Designing a nanobody against an RNA-binding S4 domain-containing protein

The starting design is a nanobody that rests its three binding loops, CDR1 to CDR3, on and around a helix of an RNA-binding S4 domain-containing protein from Halanaerobiales. All structures and binding effects here are computed, and none has been checked by experiment.

Target sequence: MFDEDKLLNHLHREEDRRLGSHVLDKCEQVLKYHKTQATDFLNPYQIEIAVPLIEQVAEINFKKEGGYHRAERKRLVIFPEYLFPDLIEKQIKIYQLDGNFAFQKLTHRDFLGALMGLGLQRKMIGDILVHSDSAQIIVAAEIQDIIELKLDKVHQVPVEVKEIDESEIIKPVKHEKEILTTVASMRLDSVASSGFGDSRNKMSRDIENEKVKLNWKIESDPAAEVEIGDLISVRGRGRVKVEEQRGISNKGRIKLTLKRLT

Starting nanobody: QVQLVESGGGSAQPGGSLRLSCAVSGSDIDFLYMGWFRQAPGKQRELVARIIRIIGFTNYADSVKGRFTISRDNGWNTVYLQSNSLKPEDSAVYYCNVYNFQDDEYGNNKYWGQGTQVTVSS

Predicted complex (target, then binder):
Amino acid sequence: MFDEDKLLNHLHREEDRRLGSHVLDKCEQVLKYHKTQATDFLNPYQIEIAVPLIEQVAEINFKKEGGYHRAERKRLVIFPEYLFPDLIEKQIKIYQLDGNFAFQKLTHRDFLGALMGLGLQRKMIGDILVHSDSAQIIVAAEIQDIIELKLDKVHQVPVEVKEIDESEIIKPVKHEKEILTTVASMRLDSVASSGFGDSRNKMSRDIENEKVKLNWKIESDPAAEVEIGDLISVRGRGRVKVEEQRGISNKGRIKLTLKRLT
Amino acid sequence: QVQLVESGGGSAQPGGSLRLSCAVSGSDIDFLYMGWFRQAPGKQRELVARIIRIIGFTNYADSVKGRFTISRDNGWNTVYLQSNSLKPEDSAVYYCNVYNFQDDEYGNNKYWGQGTQVTVSS
């Protein structure tokens, strides 16, 4: 059906090639059986692999389902091009979790841990939105029974589970702090250390120890080049976006605007 | 709201070169790819070249591979198409294209320029 070697030869990591192959298999199933297919929840890096592949396949179309407009993790729903997207059955479910969170502050990790403890894989779980009095989770539609029947606590806190509509999602509030700084070069260790307020040596060790992601992919080279628009994530420390270059100083240092995201 | 302005089109002799430019403004830097499509009279619009931002891969149509080079500036405010060894078959309206990772308020994520004509004499 497809020449996978030709379509996937630009993907050098085995896991990326496997993703590409699964996406092409989904497309083949749509063409063969005229039946809607959905990918796992994909992060933005994986979406960049998948979308161009789907677009190379004639006679199919797709939509992205993440539960809300700016969702980070999304399923790609692939269907025959003759179908209207509004008629395609949703492949995600959204749940609100209510509980007494005043006595025990729960984190994203706690909710993810509870879901994984039910035997669910990360690939079936979309964004987890943690609020002061509640949480909202986005999951693959096919696991609704497990969620509705088995999810009754997170950590030690009993929770009440209710399916909600996309319109009921409390969208994340962006908390951004602008950082005006200079760096000697666009190296990952230099930009990240400036954005997170660490020494370059400490940041270099964190990068080498695989605690840092550049655009959702683990980056272990402290010298990796960073570009305007890149997102740097440090485990347990949050994210920094490289917003713009404001110029070059008299001493040749690069003037950057960074946004620290909390 | 993303705005795309193409320039650099025009006439060329066979074997000649043109450099197309696309100025991108008003965009969120959170795009998935930028690229060029073309449409000849009586034909469907086809991909010419694109750059996928995070993975860094460039897609080229087989018909232009080795002759055309897509590039961009450091800030992703301009995308270029260096079109070498031009053939009469390359004559078309060339459209700049951005696929934004985030949908706009109307659900759209693809944006197109108005197009620039490239004509290669036979």

Residues are numbered sequentially along each chain, without an antibody numbering scheme. The binder's Leu32, Ile52, Ile54, Ile55 and Tyr99 cover the target helix running from Pro44 to Gln56. On that helix, Glu48 hydrogen-bonds to the CDR2 backbone, while Glu55 engages the binder's Tyr33, Arg50 and Lys110. Each step mutates the best design so far and is compared with it.

1. What do Ile52Leu in CDR2 and Phe101Trp in CDR3 do? Together they come out ahead in the prediction and are kept. Leu52 holds the target's Pro52 but leaves Glu48, which gains contacts with the binder's Arg53 and Ile55. The larger Trp101 ring still covers the target's Pro44, Ile47 and Lys74, though a backbone hydrogen bond to Lys64 goes. Closer CDR2 seating may outweigh the lost contacts, but neither mutation can take sole credit.

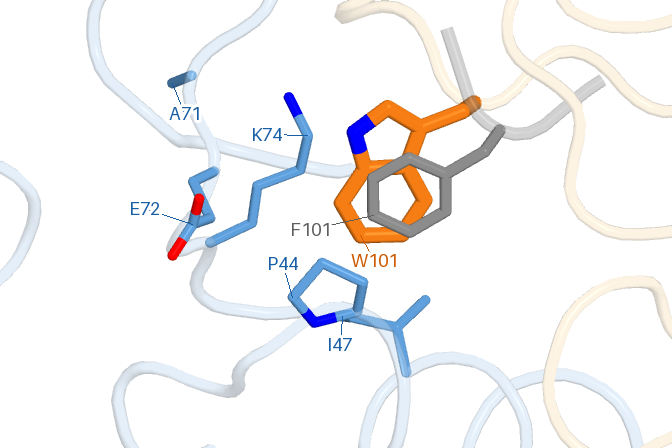
Phe101Trp, with the old side chain gray, the new one orange, and target residues including Pro44, Ile47 and Lys74 blue. Throughout, dashed lines are the polar contacts of just the one model drawn; the text follows the consensus of the predictions, so the two can differ.

2. How do Ile54Asn and Ile55Leu fare in CDR2? They fall far behind in silico, with no reliable pose. Ile54 packs against the target's Pro44, Tyr45, Glu48, Asn215 and Trp216, and Ile55 against Tyr45, Glu48 and Ile49. Polar asparagine probably suits these ring-rich surroundings poorly, although leucine's different branching could also matter.

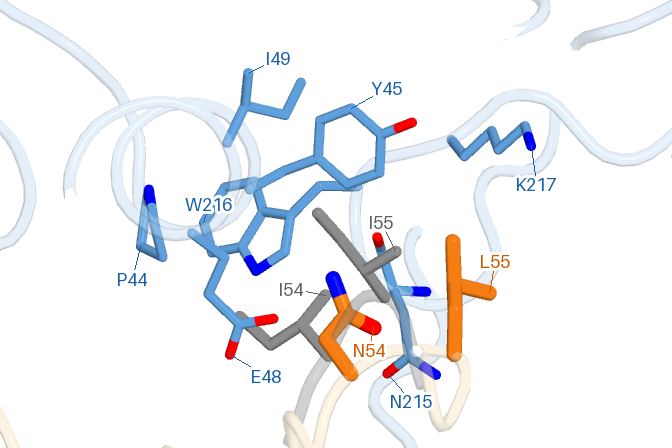
Ile54Asn and Ile55Leu laid onto the earlier pose, near the target's Tyr45, Glu48 and Trp216.

3. What about Ile54Lys, with Glu105Tyr in CDR3? This variant is far less likely to bind, by the model. The nanobody shifts position, and Lys54 forms a salt bridge with the target's Glu81 and a hydrogen bond to the Ile60 backbone. Tyr105, like the glutamate before it, only grazes the target. The new bonds apparently cannot replace isoleucine's packing.

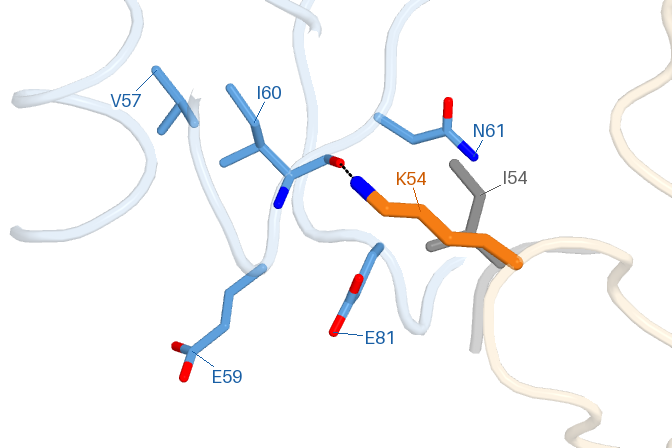
Ile54Lys, with the old binder laid onto the new pose, near the target's Ile60 and Glu81.

4. Does it help to combine Arg50Trp in CDR2 with Gln102Glu in CDR3? The pair is predicted to destabilize the complex greatly, leaving no dependable pose. Gln102 makes little contact, but Arg50 lies against the target's Pro52 and pairs with Glu55. Tryptophan cannot form that salt bridge, which is the likelier cause.

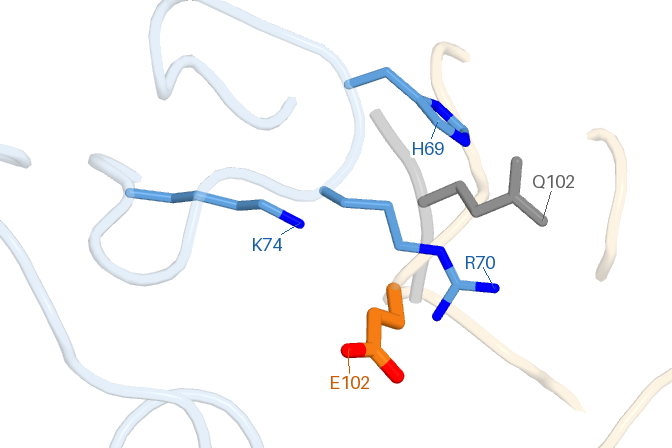
Gln102Glu near the target's His69, Arg70 and Lys74.

5. What follows from Tyr33Trp in CDR1 and Asp103Thr in CDR3? They underperform in silico. Trp33 packs against the target's Pro52 but gives up tyrosine's hydrogen bond to Glu55, while position 103 stays peripheral. A backbone bond appears between the binder's Gly75 and the target's Ile228, yet the tyrosine hydroxyl may be worth more.

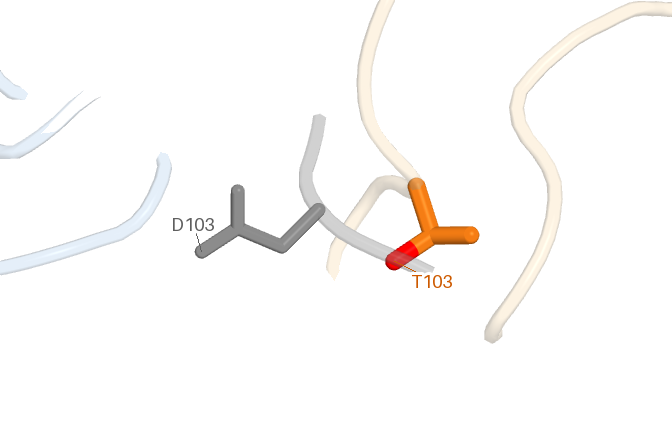
Asp103Thr, with the old binder laid onto the new pose and no target residue near enough to draw.

6. And if Arg53Ser in CDR2 joins Tyr99Ser in CDR3? The design comes out far behind in the prediction, without a trustworthy pose. Serine is too small to cover the target's Val51 as Tyr99 does. Arg53 bonds to the target's Glu48 through its backbone, so any cost of shrinking that side chain is harder to explain.

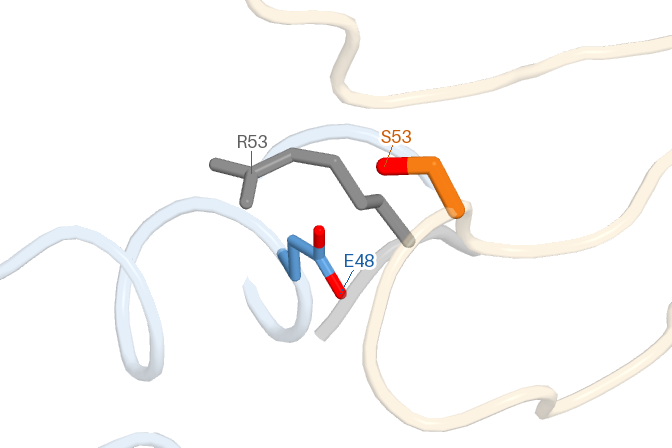
Arg53Ser laid onto the earlier pose, beside the target's Glu48.

7. How does the model treat Leu32Asp in CDR1 with Ile55Lys in CDR2? Binding becomes far less likely in the model, and no clear pose emerges. Leu32 packs against the target's Glu48 and Val51, and Ile55 against Tyr45, Glu48 and Ile49. Both mutations put charge where hydrocarbon fits, probably at the cost of stripping away its water.

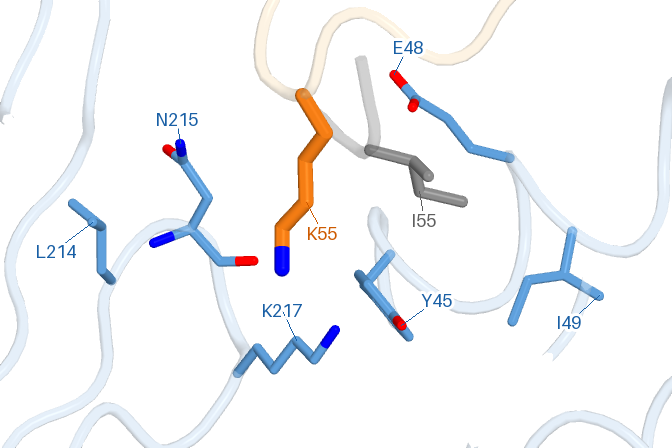
Ile55Lys laid onto the earlier pose, near the target's Tyr45, Glu48 and Ile49.

8. What happens with Asn59Val in CDR2 and Asp104Asn in CDR3? They underperform badly in silico, and the pose becomes uncertain. Asn59 only brushes the target's Pro52 and Asp104 has no consistent partner, so the contacts do not explain this result.

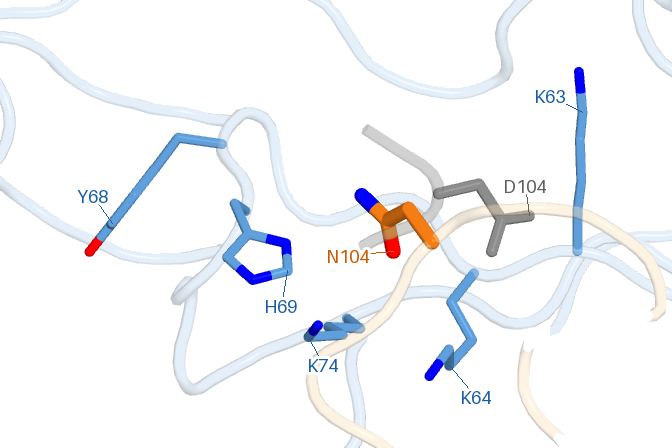
Asp104Asn near the target's Lys63, Lys64 and Lys74.

9. Where does Ile55Lys lead when paired with Leu52Asn, also in CDR2? The variant falls far behind in the prediction, with no convincing placement. Asparagine replaces leucine's nonpolar contact with the target's Pro52, and lysine displaces isoleucine from Tyr45 and Ile49. Either change could weaken the hydrophobic center of the interface.

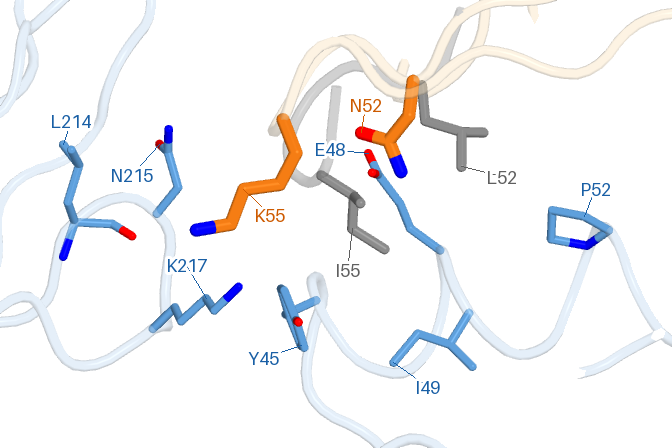
Ile55Lys and Leu52Asn laid onto the earlier pose, near the target's Tyr45, Ile49 and Pro52.

10. What do the neighboring CDR2 mutations Arg53Asn and Ile54Asn bring? A large predicted destabilization follows, and the model cannot settle on a pose. Both original residues anchor their backbones to the target's Glu48. Ile54 also packs against the target's Tyr45 and Trp216, and its replacement is shared with steps 2 and 3, making it the main suspect.

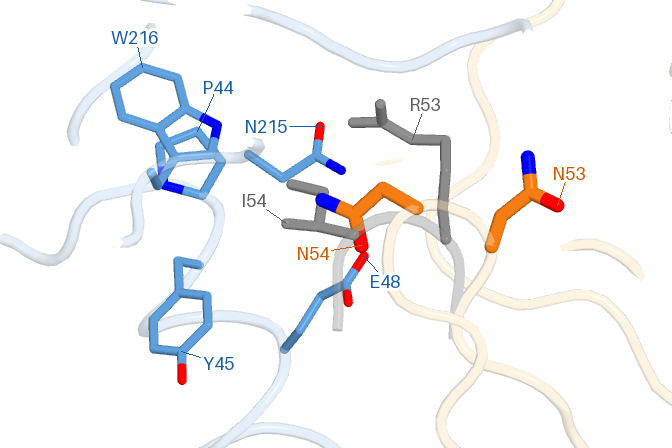
Ile54Asn and Arg53Asn laid onto the earlier pose, near the target's Tyr45, Glu48 and Trp216.

11. What is the effect of Leu32Lys in CDR1 with Tyr99Asn in CDR3? The model finds binding much less likely and offers no firm pose. Both original side chains cover the target's Val51. With steps 6 and 7, this suggests that the valine needs nonpolar partners.

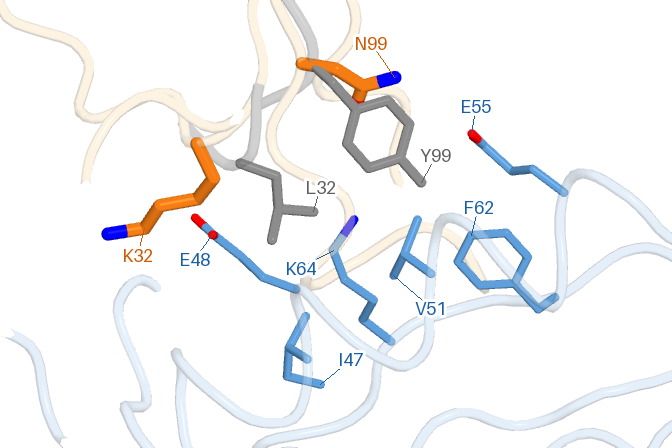
Leu32Lys and Tyr99Asn laid onto the earlier pose, near the target's Glu48, Val51 and Glu55.

12. How do Asp103Glu and Lys110Arg, which preserve charge in CDR3, compare? They come out behind in the prediction. Arg110 keeps lysine's salt bridge to the target's Glu55, Glu103 only skims His69, and the binder's Asp62 regains a bridge to the target's Lys6. These contacts give no clear reason for the decline.

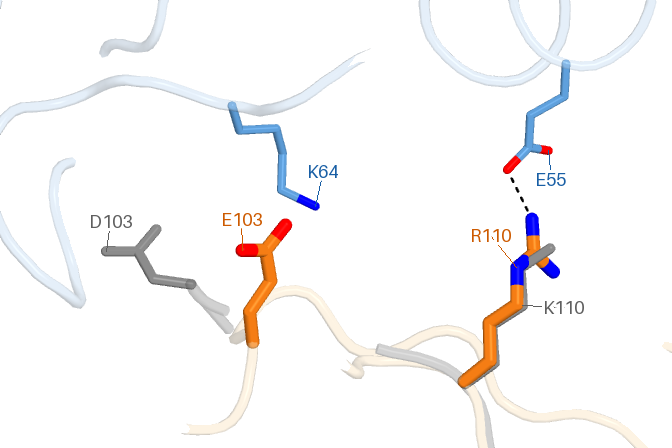
Asp103Glu and Lys110Arg, with the old binder laid onto the new pose, near the target's Glu55 and Lys64.

13. What about Asp103Tyr and Lys110Tyr at the same positions? This pair underperforms severely in silico and yields no reliable pose. Asp103 makes only glancing contacts, whereas Lys110 pairs with the target's Glu55. Losing that charge may explain the steeper fall than in step 12, though the added bulk could contribute.

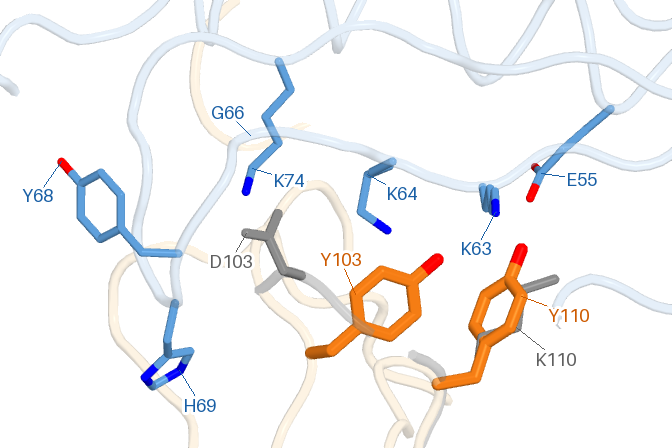
Asp103Tyr and Lys110Tyr laid onto the earlier pose, near the target's Glu55, Lys64 and His69.

14. What comes of Glu105Ser and Asn108Pro in CDR3? They are predicted to stabilize the complex and are carried forward. Ser105 grazes the target's Lys64 instead of His69, position 108 still lacks a steady partner, and the binder's Ile54 loses touch with the target's Pro44. The contacts do not account for the gain, but proline may stiffen the loop in a useful shape.

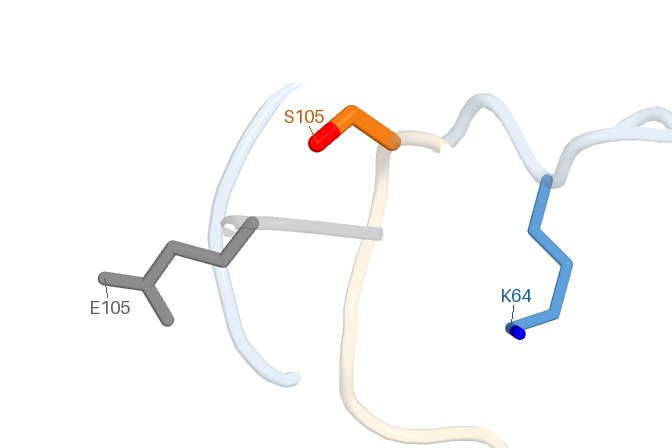
Glu105Ser, with the old binder laid onto the new pose, near the target's Lys64.

15. How do Gly56Arg in CDR2 and Tyr106Ser in CDR3 perform? They outperform the best design so far in silico and are retained. Where glycine had no lasting contact, Arg56 forms salt bridges with the target's Glu227 and Asp230. Ser106 keeps tyrosine's contact with the target's Pro85, and the binder's Gly107 gains a backbone hydrogen bond to the target's Phe62. Either loop could supply the benefit.

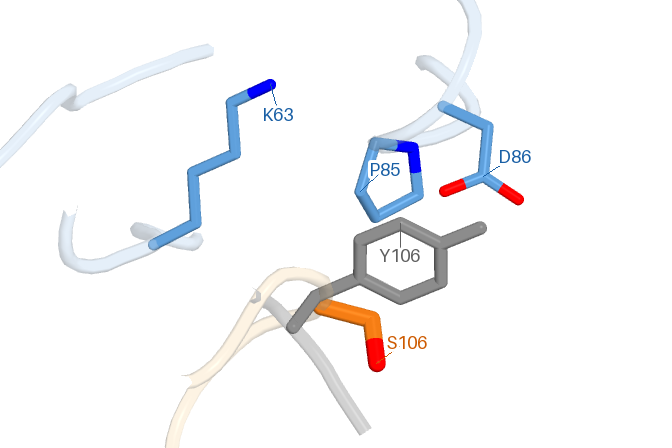
Tyr106Ser near the target's Lys63, Pro85 and Asp86.

16. What results from Arg53Tyr in CDR2 and Gly107Leu in CDR3? The variant is less likely to bind, by the model. Tyr53 keeps the backbone bond to the target's Glu48 and removes a positive charge near Lys241, but loses arginine's hydrogen bond to Gly229. Leu107 drops the bond to the target's Phe62, perhaps because the loop needs glycine's flexibility. The binder's Asp30 also loses its salt bridge to Lys241, and new packing by Tyr99 and Trp101 apparently does not compensate.

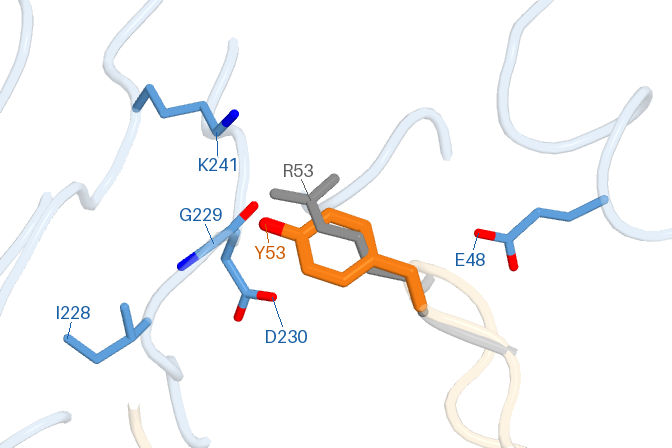
Arg53Tyr near the target's Glu48, Gly229 and Lys241.

The best design overall comes from step 15 and carries Ile52Leu, Gly56Arg, Phe101Trp, Glu105Ser, Tyr106Ser and Asn108Pro. It is far ahead of the start in the prediction, with a confidently modeled interface.

Final nanobody: QVQLVESGGGSAQPGGSLRLSCAVSGSDIDFLYMGWFRQAPGKQRELVARILRIIRFTNYADSVKGRFTISRDNGWNTVYLQSNSLKPEDSAVYYCNVYNWQDDSSGPNKYWGQGTQVTVSS

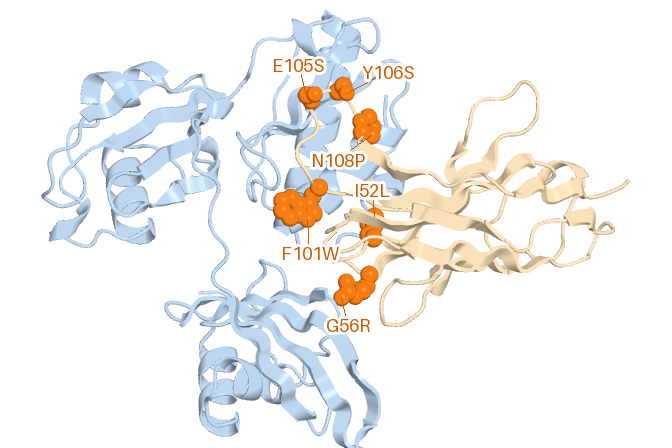
The final complex, with the target pale blue, the binder pale orange and side chains that differ from the start as orange spheres.

What does this target want from a binder? Because the mutations come in pairs, preferences at single positions are inferences. The predictions favor nonpolar cover over the target's helix: Leu32 and Tyr99 on Val51, Leu52 on Pro52, and Ile54 and Ile55 around Tyr45, with the CDR2 backbone bonded to Glu48. The target's acidic residues suit polar or positive partners, namely the binder's Tyr33 and Arg50 at Glu55, and Arg56 at Glu227 and Asp230. In CDR3, the model favors Trp101 against the target's Glu72 and Lys74, serines at 105 and 106, and Gly107 and Pro108 alongside the target's Phe62. The changes to avoid are polar or charged replacements at binder positions 32, 52, 54, 55 and 99, and substitutions that remove the partners of the target's Glu55.